Side-chain substitutions in a minibinder directed at PtsN

A protein surface that mixes charged and nonpolar groups poses a chemical problem, since a binder must cover hydrocarbon without leaving charges stripped of both water and a partner. The site examined here, on the PTS IIA-like nitrogen-regulatory protein PtsN from Alphaproteobacteria, was of this kind, with arginines, acidic residues and hydrophobic side chains spread over helices, strands and glycine-rich loops. All structures were predictions, and every effect on binding was inferred from the computed quality of their interfaces rather than measured.

Target sequence: MDNFSDLLAADAVSSAVTLPNKKQLFQKLGQLAADAYGLDATEVIERITERERLGSTGFGGGIAIPHAKLDHLDKVHGVVVLLAEPIAFDAIDEAPVDVVFMLLSPSDSGAEHLKTLARVSRLLRNERHLARIRGVRSDAALYALLAGGETRDAA

Starting binder sequence: SIFKRQVSVVWNYMLAFDYYRDKYKRAKISKKDRKKYKKLLRKLLNRIKKLKKLVRKSKKTALDKKAYKKLIKEIKDLEKKIEKLI

Structure prediction before any mutation:
């Protein structure tokens, strides 16, 4: 699968977001998950915070993939935030983060969870795709880029 | 078990490795950038070694021996991949 329509609802993406720090980013991620998927925002925030404490999910290049498992999910859900200004994230390369792709997986999804993480990482490693993500001007454009079927015309 | 949560950390480090390795091995990479990504791979190696120590310290219960062995093998495999590259 070469897009993320299987992971993303339209209201699970947000662009041009201004937030001062990682704590408020996680609050935003929990709220988006609640609004898009009916999830408990407090539980989402707690679980991604617990995971982040084990080691930053900001792996470099301004990219972070917060992730956690939840007990009552039937599939993997994604939430995407594009920040207007990068924030400190304790990333391995010490660069601030502006592209955030959160993944929430069922508690019993060992292999599927890891496969999805790899798929998202592969997209975000592609500098052309990352530049397109950073260039969007609306939530609708961000969603269309990530989940709106094959976008072949801009090649 | 506690090892299940630590698997997620290993996978995050695998994602970082793939990213830094791809940058490090690009044919058109400048000498400055090559030095930069080599340094980042070394920082990643240090984080992996710290995780290895933490996992060993958490070996207290023999009840989940299979999960421990799988986790420690994944950590060691990633450690070797980084060491071989740099």
């Amino acid at each position: 699968m070469d897009n993320f329509s299987d992971l993303l609802a339209a209201d699970a993406v947000s662009s041009a977001v201004t937030l001062p720090n990682k704590k408020q980013l996680f609050q935003k991620l929990g709220q988006l998950a609640a609004d898009a998927y009916g999830l408990d925002a407090t539980e989402v925030i707690e679980r991604i915070t617990e995971r982040e404490r084990l080691g930053s999910t900001g792996f470099g290049g301004g990219i972070a993939i917060p992730h956690a498992k939840l007990d009552h999910l039937d599939k993997v859900h994604g939430v995407v935030v594009l920040l207007a200004e990068p924030i400190a994230f304790d990333a391995i390369d010490e660069a601030p983060v502006d592209v955030v792709f959160m993944l929430l997986s069922p508690s019993d999804s060992g292999a599927e969870h890891l496969k999805t993480l790899a798929r998202v990482s592969r997209l975000l490693r592609n500098e052309r795709h990352l530049a397109r993500i950073r260039g969007v001007r609306s939530d609708a454009a961000l969603y269309a880029l990530l989940a709106g079927g094959e976008t072949r015309d801009a090649a | 078990s506690i090892f299940k949560r630590q698997v997620s950390v290993v996978w995050n480090y695998m994602l970082a490795f793939d990213y830094y390795r791809d940058k490090y091995k690009r044919a058109k990479i400048s000498k400055k950038d090559r030095k930069k990504y080599k340094k980042l791979l070394r920082k990643l190696l240090n984080r992996i070694k710290k995780l290895k120590k933490l996992v060993r310290k958490s070996k207290k219960t023999a009840l989940d021996k299979k999960a421990y062995k799988k986790l420690i093998k994944e950590i060691k495999d990633l450690e070797k991949k980084i060491e071989k590259l740099i």

The 86-residue binder initially engaged the site through two helices. Along the first, Val9 lay against target Arg51 and Leu54, Trp11 against Leu114, Leu15 against Leu117 and Ser121, and Tyr19 against Phe59, Gly61 and Arg125. The second helix met the target loop bearing Ile92, Asp93 and Glu94. Each round applied one or more substitutions to the running best, initially this design.

In round 1, p.Ser8Gly scored level with the starting design and was not retained. Ser8, in the first helix, had hydrogen-bonded to target Arg51 and His67, which glycine only grazed, while binder Trp11 gained contact with target His113. The hydroxyl appeared dispensable, perhaps because such bonds largely replace ones otherwise made to water.

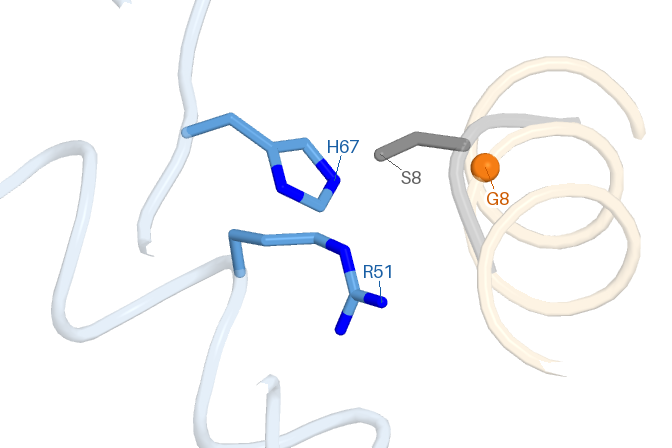
The p.Ser8Gly substitution beside target Arg51 and His67, with the old side chain in gray, the new one in orange and target residues in blue. These views use one predicted model apiece and draw its polar contacts as dashes; the text follows the consensus of the predictions, so the two can differ.

Round 2 introduced p.Val9Lys, which scored far below the starting design and was discarded. Valine had rested on target Arg51 and Leu54, whereas the variant could not be placed reliably on the target. A long, positively charged side chain was probably a poor match for a leucine and an arginine, although no dependable structure was available to confirm this.

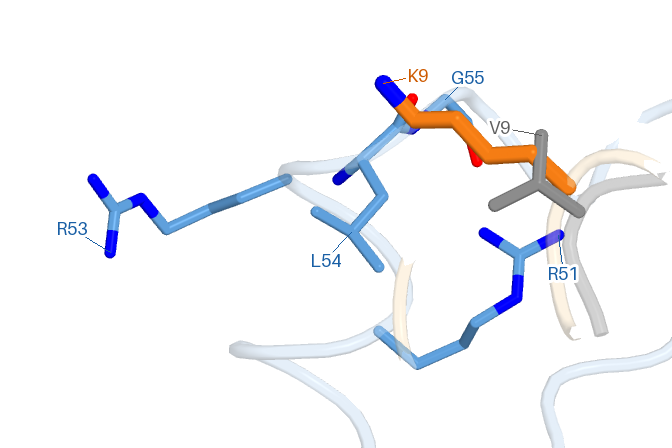
The p.Val9Lys variant laid onto the earlier design's pose, with target Arg51, Arg53, Leu54 and Gly55.

With p.Lys39Arg in round 3, the modelled interface was essentially unchanged, and lysine was kept. Neither residue made persistent contact with the target from this second-helix position, and the charge was conserved. Elsewhere, binder Tyr20 gained a hydrogen bond to the target Asp93 backbone and Ser8 lost its bond to His67.

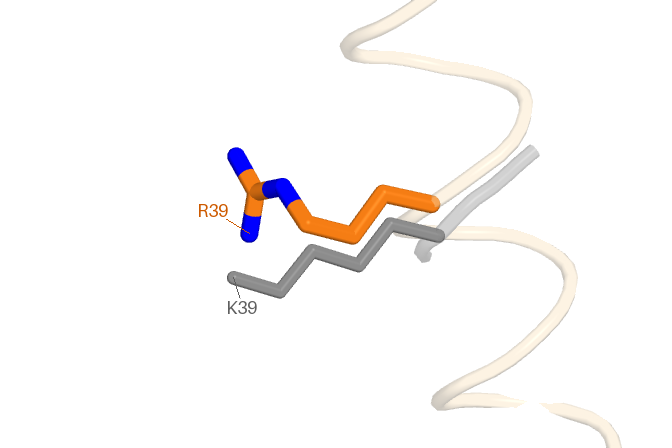
The p.Lys39Arg substitution, with no target residue close enough to be drawn.

Round 4 combined p.Asn12Phe, p.Tyr20Met and p.Lys43Phe, and the modelled interface improved, making this variant the running best. Asn12 had only brushed the target, but Phe12 packed against target Thr57, Phe59, Ile65, His67 and Ile92. Met20 preserved the tyrosine's contact with Ile92 without its hydrogen bond to the Phe59 backbone, and Phe43 lay against Glu94 where lysine had formed a salt bridge. Binder Ser8 also lost both hydrogen bonds. Added nonpolar burial plausibly outweighed the polar losses, but no single substitution could be credited.

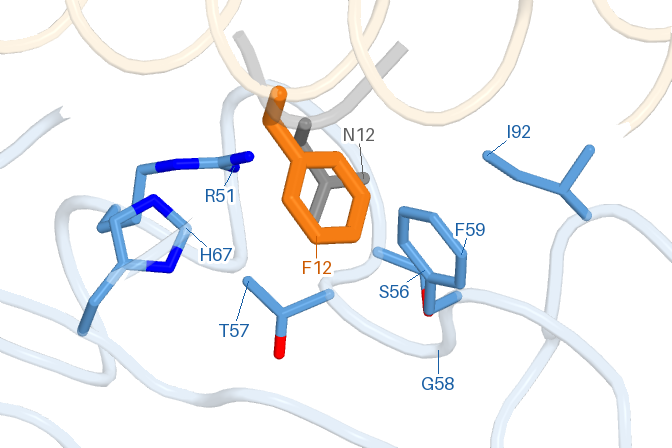
The p.Asn12Phe substitution among target residues including Thr57, Phe59, His67 and Ile92.

The substitution in round 5, p.Lys4Asp, scored above the running best and was carried forward. Lys4, near the start of the first helix, had made only marginal contact with target Ser107, and aspartate found no consistent partner. Binder Trp11 lost target His113, and Asp22 lost its salt bridge to Arg125, so the contacts did not explain the gain. Aspartate may have suited the positive end of the helix dipole, or avoided repulsion from basic target residues.

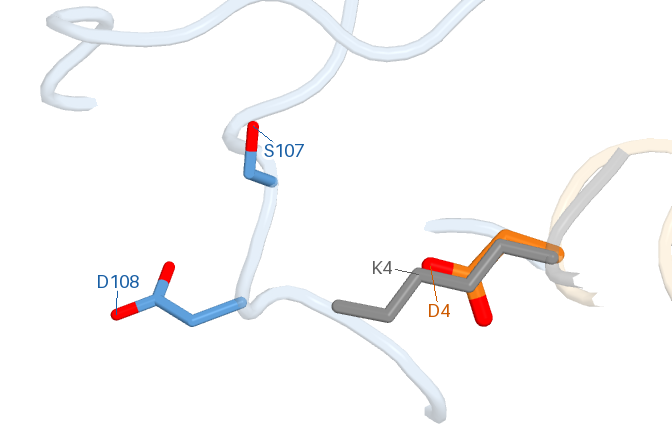
The p.Lys4Asp substitution near target Ser107 and Asp108.

In round 6, p.Phe12Trp, p.Leu15Ser and p.Leu44Ile together scored far below the running best and were set aside. Trp12 retained target Thr57, Phe59 and Ile65 but lost His67. Leu15 had covered target Phe59, Leu117 and Ala118, whereas serine scarcely reached Phe59 and Arg125. Ile44, like leucine, contacted Ile92. Exposure of the hydrophobic patch under position 15 was a plausible cause, as was crowding at position 12, and the two could not be separated.

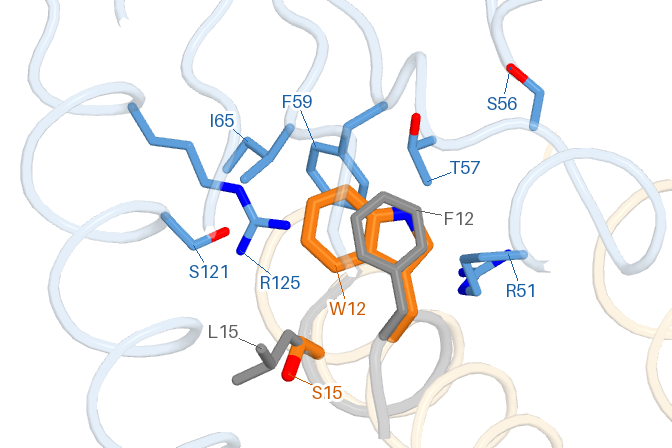
The p.Phe12Trp and p.Leu15Ser substitutions, with target residues including Thr57, Phe59, Ile65 and Arg125.

Round 7 tested p.Asp18Glu, which scored about the same as the running best and was not adopted. Both acids remained at the fringe of target Arg125, so the extra methylene in this first-helix side chain produced no salt bridge. The loss of contact between binder Tyr19 and target Leu124 had little apparent cost.

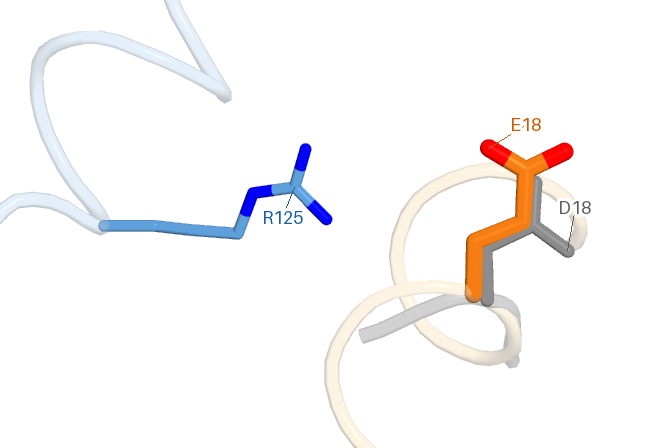
The p.Asp18Glu substitution near target Arg125.

On introduction of p.Arg47Trp in round 8, the modelled interface deteriorated, and arginine was retained. From the second helix, Arg47 had formed a salt bridge with target Asp90, hydrogen-bonded to the backbones of Asp90 and Ala91, and packed against Asp90 and Ile92. Tryptophan exchanged all of this for contact with Gly55. The acidic loop seemed to call for a flexible, positively charged hydrogen-bond donor, a role that an indole could not fill.

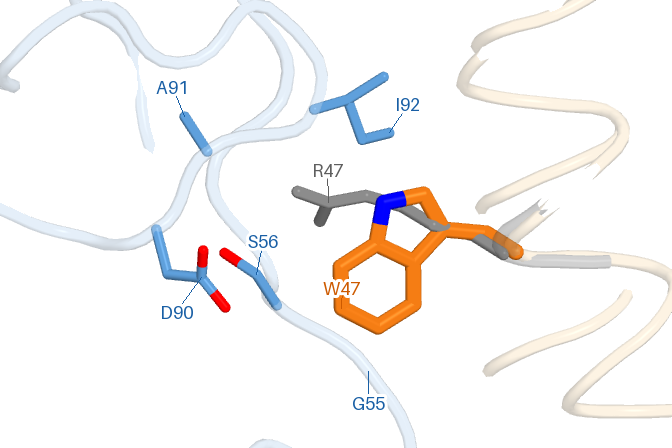
The p.Arg47Trp substitution, with target Gly55, Ser56, Asp90, Ala91 and Ile92.

Round 9 brought together p.Val9Glu, p.Tyr19Trp and p.Leu51Gln; the variant scored far below the running best and was dropped. Glu9 preserved valine's contacts with target Arg51 and Leu54 and added a salt bridge to Arg51. Trp19 spread across target Phe59, Gly60, Gly61, Asp93 and Arg125, where tyrosine had touched Leu124 and Arg125. Binder Gln51 lost the leucine's faint contact with target Leu54. These new interactions did not explain the decline, although binder Phe12, Phe43 and Arg47 each lost a contact. Together with round 2, the result suggested that either charge was costly at position 9, but glutamate was not tested alone.

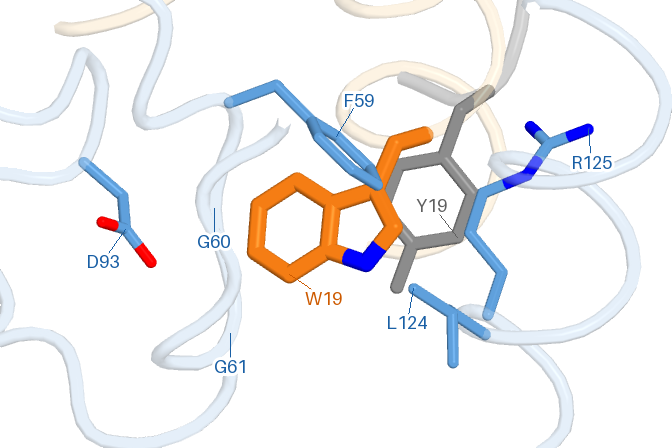
The p.Tyr19Trp substitution, with target Phe59, Gly60, Gly61, Asp93, Leu124 and Arg125.

When p.Phe12Glu, p.Tyr19His and p.Arg47His were made in round 10, the modelled interface deteriorated sharply, and none was kept. No trustworthy binding arrangement emerged. The set placed a carboxylate where Phe12 had met target Phe59 and Ile65, shortened the residue lying on Leu124 and Arg125, and removed the arginine that had engaged Asp90. Any of these could have contributed.

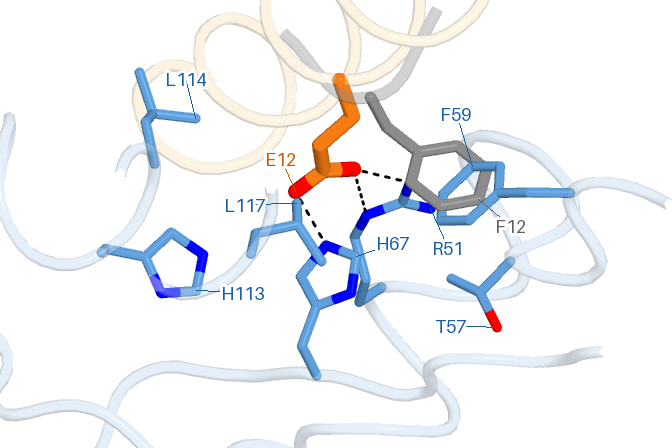
The p.Phe12Glu substitution, with target residues including Arg51, Thr57, Phe59 and His67.

In round 11, p.Leu15Met scored below the running best, so leucine stayed. It had contacted target Phe59, Leu117 and Ala118, of which methionine kept only Leu117, and a restored hydrogen bond from binder Ser8 to target His67 did not compensate. In this background, the unbranched side chain apparently covered the patch less completely.

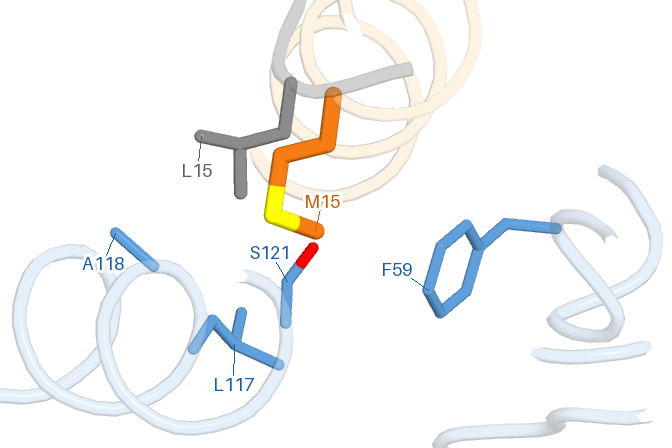
The p.Leu15Met substitution in the design carrying Phe12, with target Phe59, Leu117, Ala118 and Ser121.

Round 12 examined p.Phe43Tyr, which made no appreciable difference to the modelled interface and was not carried forward. The ring shifted its contact from target Glu94 to Ile92, while binder Phe12 gained Ile92 and lost Ile65. The added hydroxyl found no hydrogen-bonding partner on the target, consistent with a tolerant position at the edge of the site.

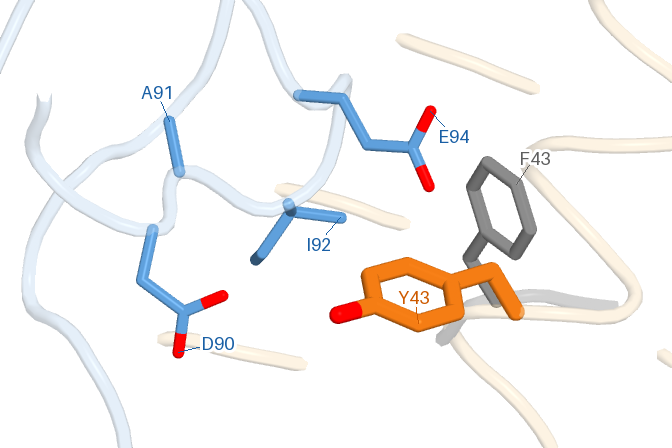
The p.Phe43Tyr substitution beside target Asp90, Ala91, Ile92 and Glu94.

With p.Phe12Ile in round 13, the modelled interface improved greatly, and the variant became the running best. Isoleucine contacted only target Thr57 and His67, giving up Phe59 and Ile65. Binder Asp4 now formed a salt bridge with target Lys69, and Arg5 packed against Arg51, while Leu15 left Leu117 and Ala118 to lie on Phe59, Ser121 and Arg125. The compact hydrophobic residue may have allowed the whole first helix to seat more favorably, which would make fit more important here than the extent of its own contacts.

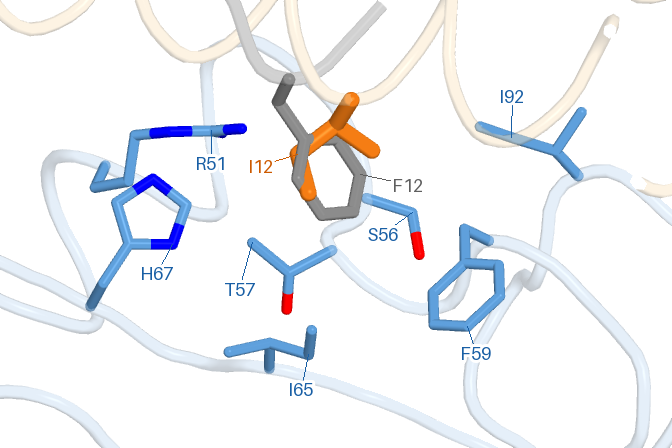
The p.Phe12Ile substitution among target residues including Thr57, Phe59, Ile65 and His67.

Round 14 introduced p.Val7Gln, which scored far below the running best and was rejected. Valine had only skimmed target Leu114, and glutamine made no lasting contact, yet the binder shifted on the target. Binder Asp4 lost its packing against Lys69, Trp11 lost Leu117, and Tyr19 lost a hydrogen bond to the Gly61 backbone. The small nonpolar residue may have helped to position the helix, although its slight contact hardly accounted for so large an effect.

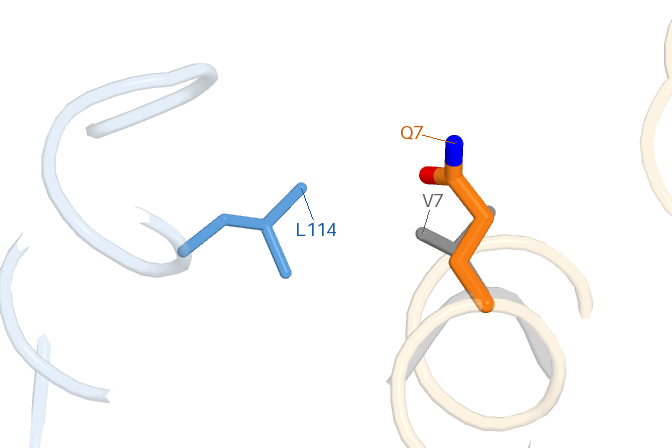
The p.Val7Gln substitution near target Leu114.

In round 15, p.Leu15Met was made in the Ile12 background, where it scored on a par with the running best and was not adopted. Methionine kept target Phe59 and Ser121, exchanging Arg125 for Leu117 and Ala118. Binder Trp11 lost Leu117, and Ser8 lost a backbone hydrogen bond to Arg51. The contrast with round 11 suggested that methionine's fit depended on how the neighboring position 12 seated the helix.

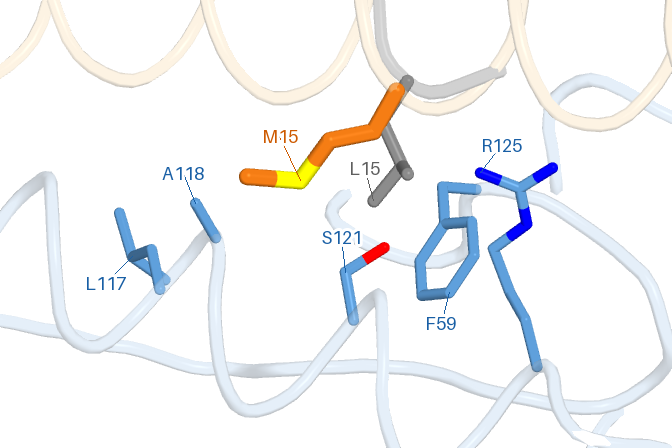
The p.Leu15Met substitution in the design carrying Ile12, with target Phe59, Leu117, Ala118, Ser121 and Arg125.

Round 16 combined p.Trp11Phe, p.Ile12Ser and p.Tyr19His, whereupon the modelled interface deteriorated severely and the set was discarded. Phe11 preserved tryptophan's contacts with target Leu114, Leu117 and Ala118. Ser12 hydrogen-bonded to target Arg51 and touched Phe59, but relinquished Thr57 and His67. His19 rested on Arg125, abandoning tyrosine's packing on Gly60 and Gly61 and its bond to the Gly61 backbone. Three smaller side chains probably fitted the site more loosely, though their individual effects remained unresolved.

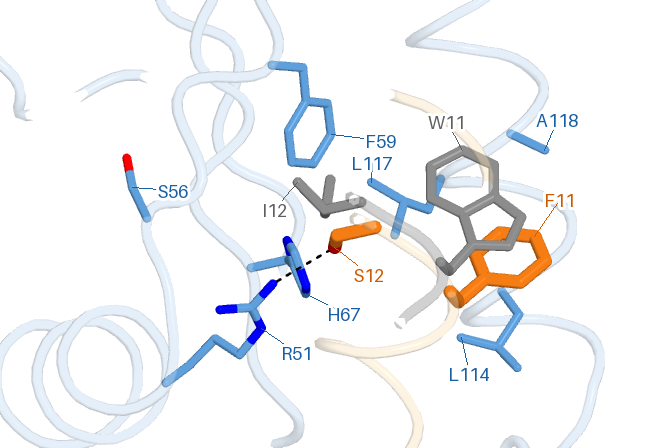
The p.Ile12Ser and p.Trp11Phe substitutions, with target residues including Arg51, Phe59, His67, Leu114 and Leu117.

In round 17, p.Ser8Gly left the modelled interface much as it was, and serine was retained. Glycine lost the side-chain hydrogen bonds to target Arg51 and His67 and the packing on His67, but kept the backbone bond to Arg51, while binder Ile12 gained contact with Phe59. As in round 1, the hydroxyl appeared to add little.

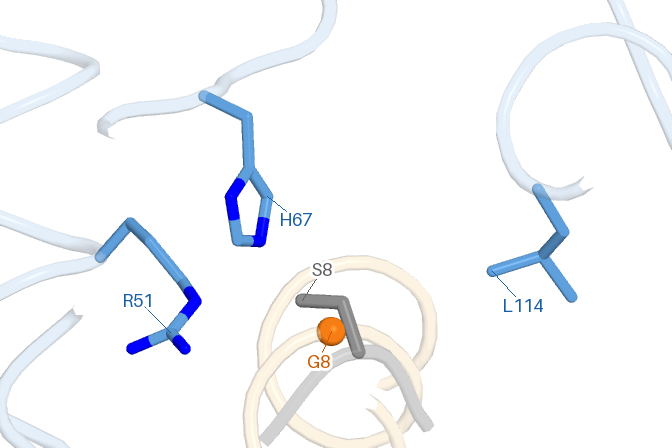
The p.Ser8Gly substitution in the design carrying Ile12, with target Arg51, His67 and Leu114.

The best design overall was that of round 13, which carried p.Lys4Asp, p.Asn12Ile, p.Tyr20Met and p.Lys43Phe. It scored far above the starting design, and its interface was predicted with confidence.

Final binder sequence: SIFDRQVSVVWIYMLAFDYMRDKYKRAKISKKDRKKYKKLLRFLLNRIKKLKKLVRKSKKTALDKKAYKKLIKEIKDLEKKIEKLI

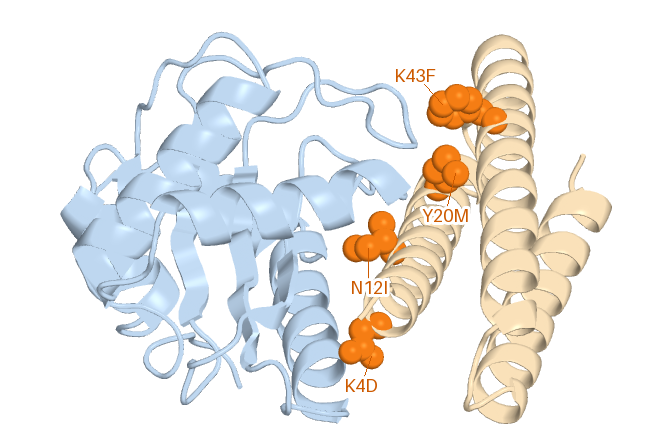
The whole final complex, with the target in pale blue, the binder in pale orange and side chains differing from the start as orange spheres.

Taken together, the predictions favored a largely nonpolar face on the binder's first helix, with charged partners at the margins. Position 12 preferred isoleucine to phenylalanine against target Thr57 and His67. Valine suited position 9, over Arg51 and Leu54, and position 7, beside Leu114. Leucine at position 15 covered Phe59 and Ser121, with methionine matching it only alongside Ile12. Trp11 on Leu114, Leu117 and Ala118, and Tyr19 on Gly60 and Gly61, completed this face, although neither was varied alone. At the margins, the models favored aspartate at position 4, near target Lys69, and arginine at position 47, against Asp90, while positions 8, 18, 39 and 43 tolerated the modest changes tried. The predictions argued against lysine at position 9, glutamine at 7 and tryptophan at 47 and, less certainly because the substitutions came in groups, against acidic or small polar residues at positions 9, 12 and 15.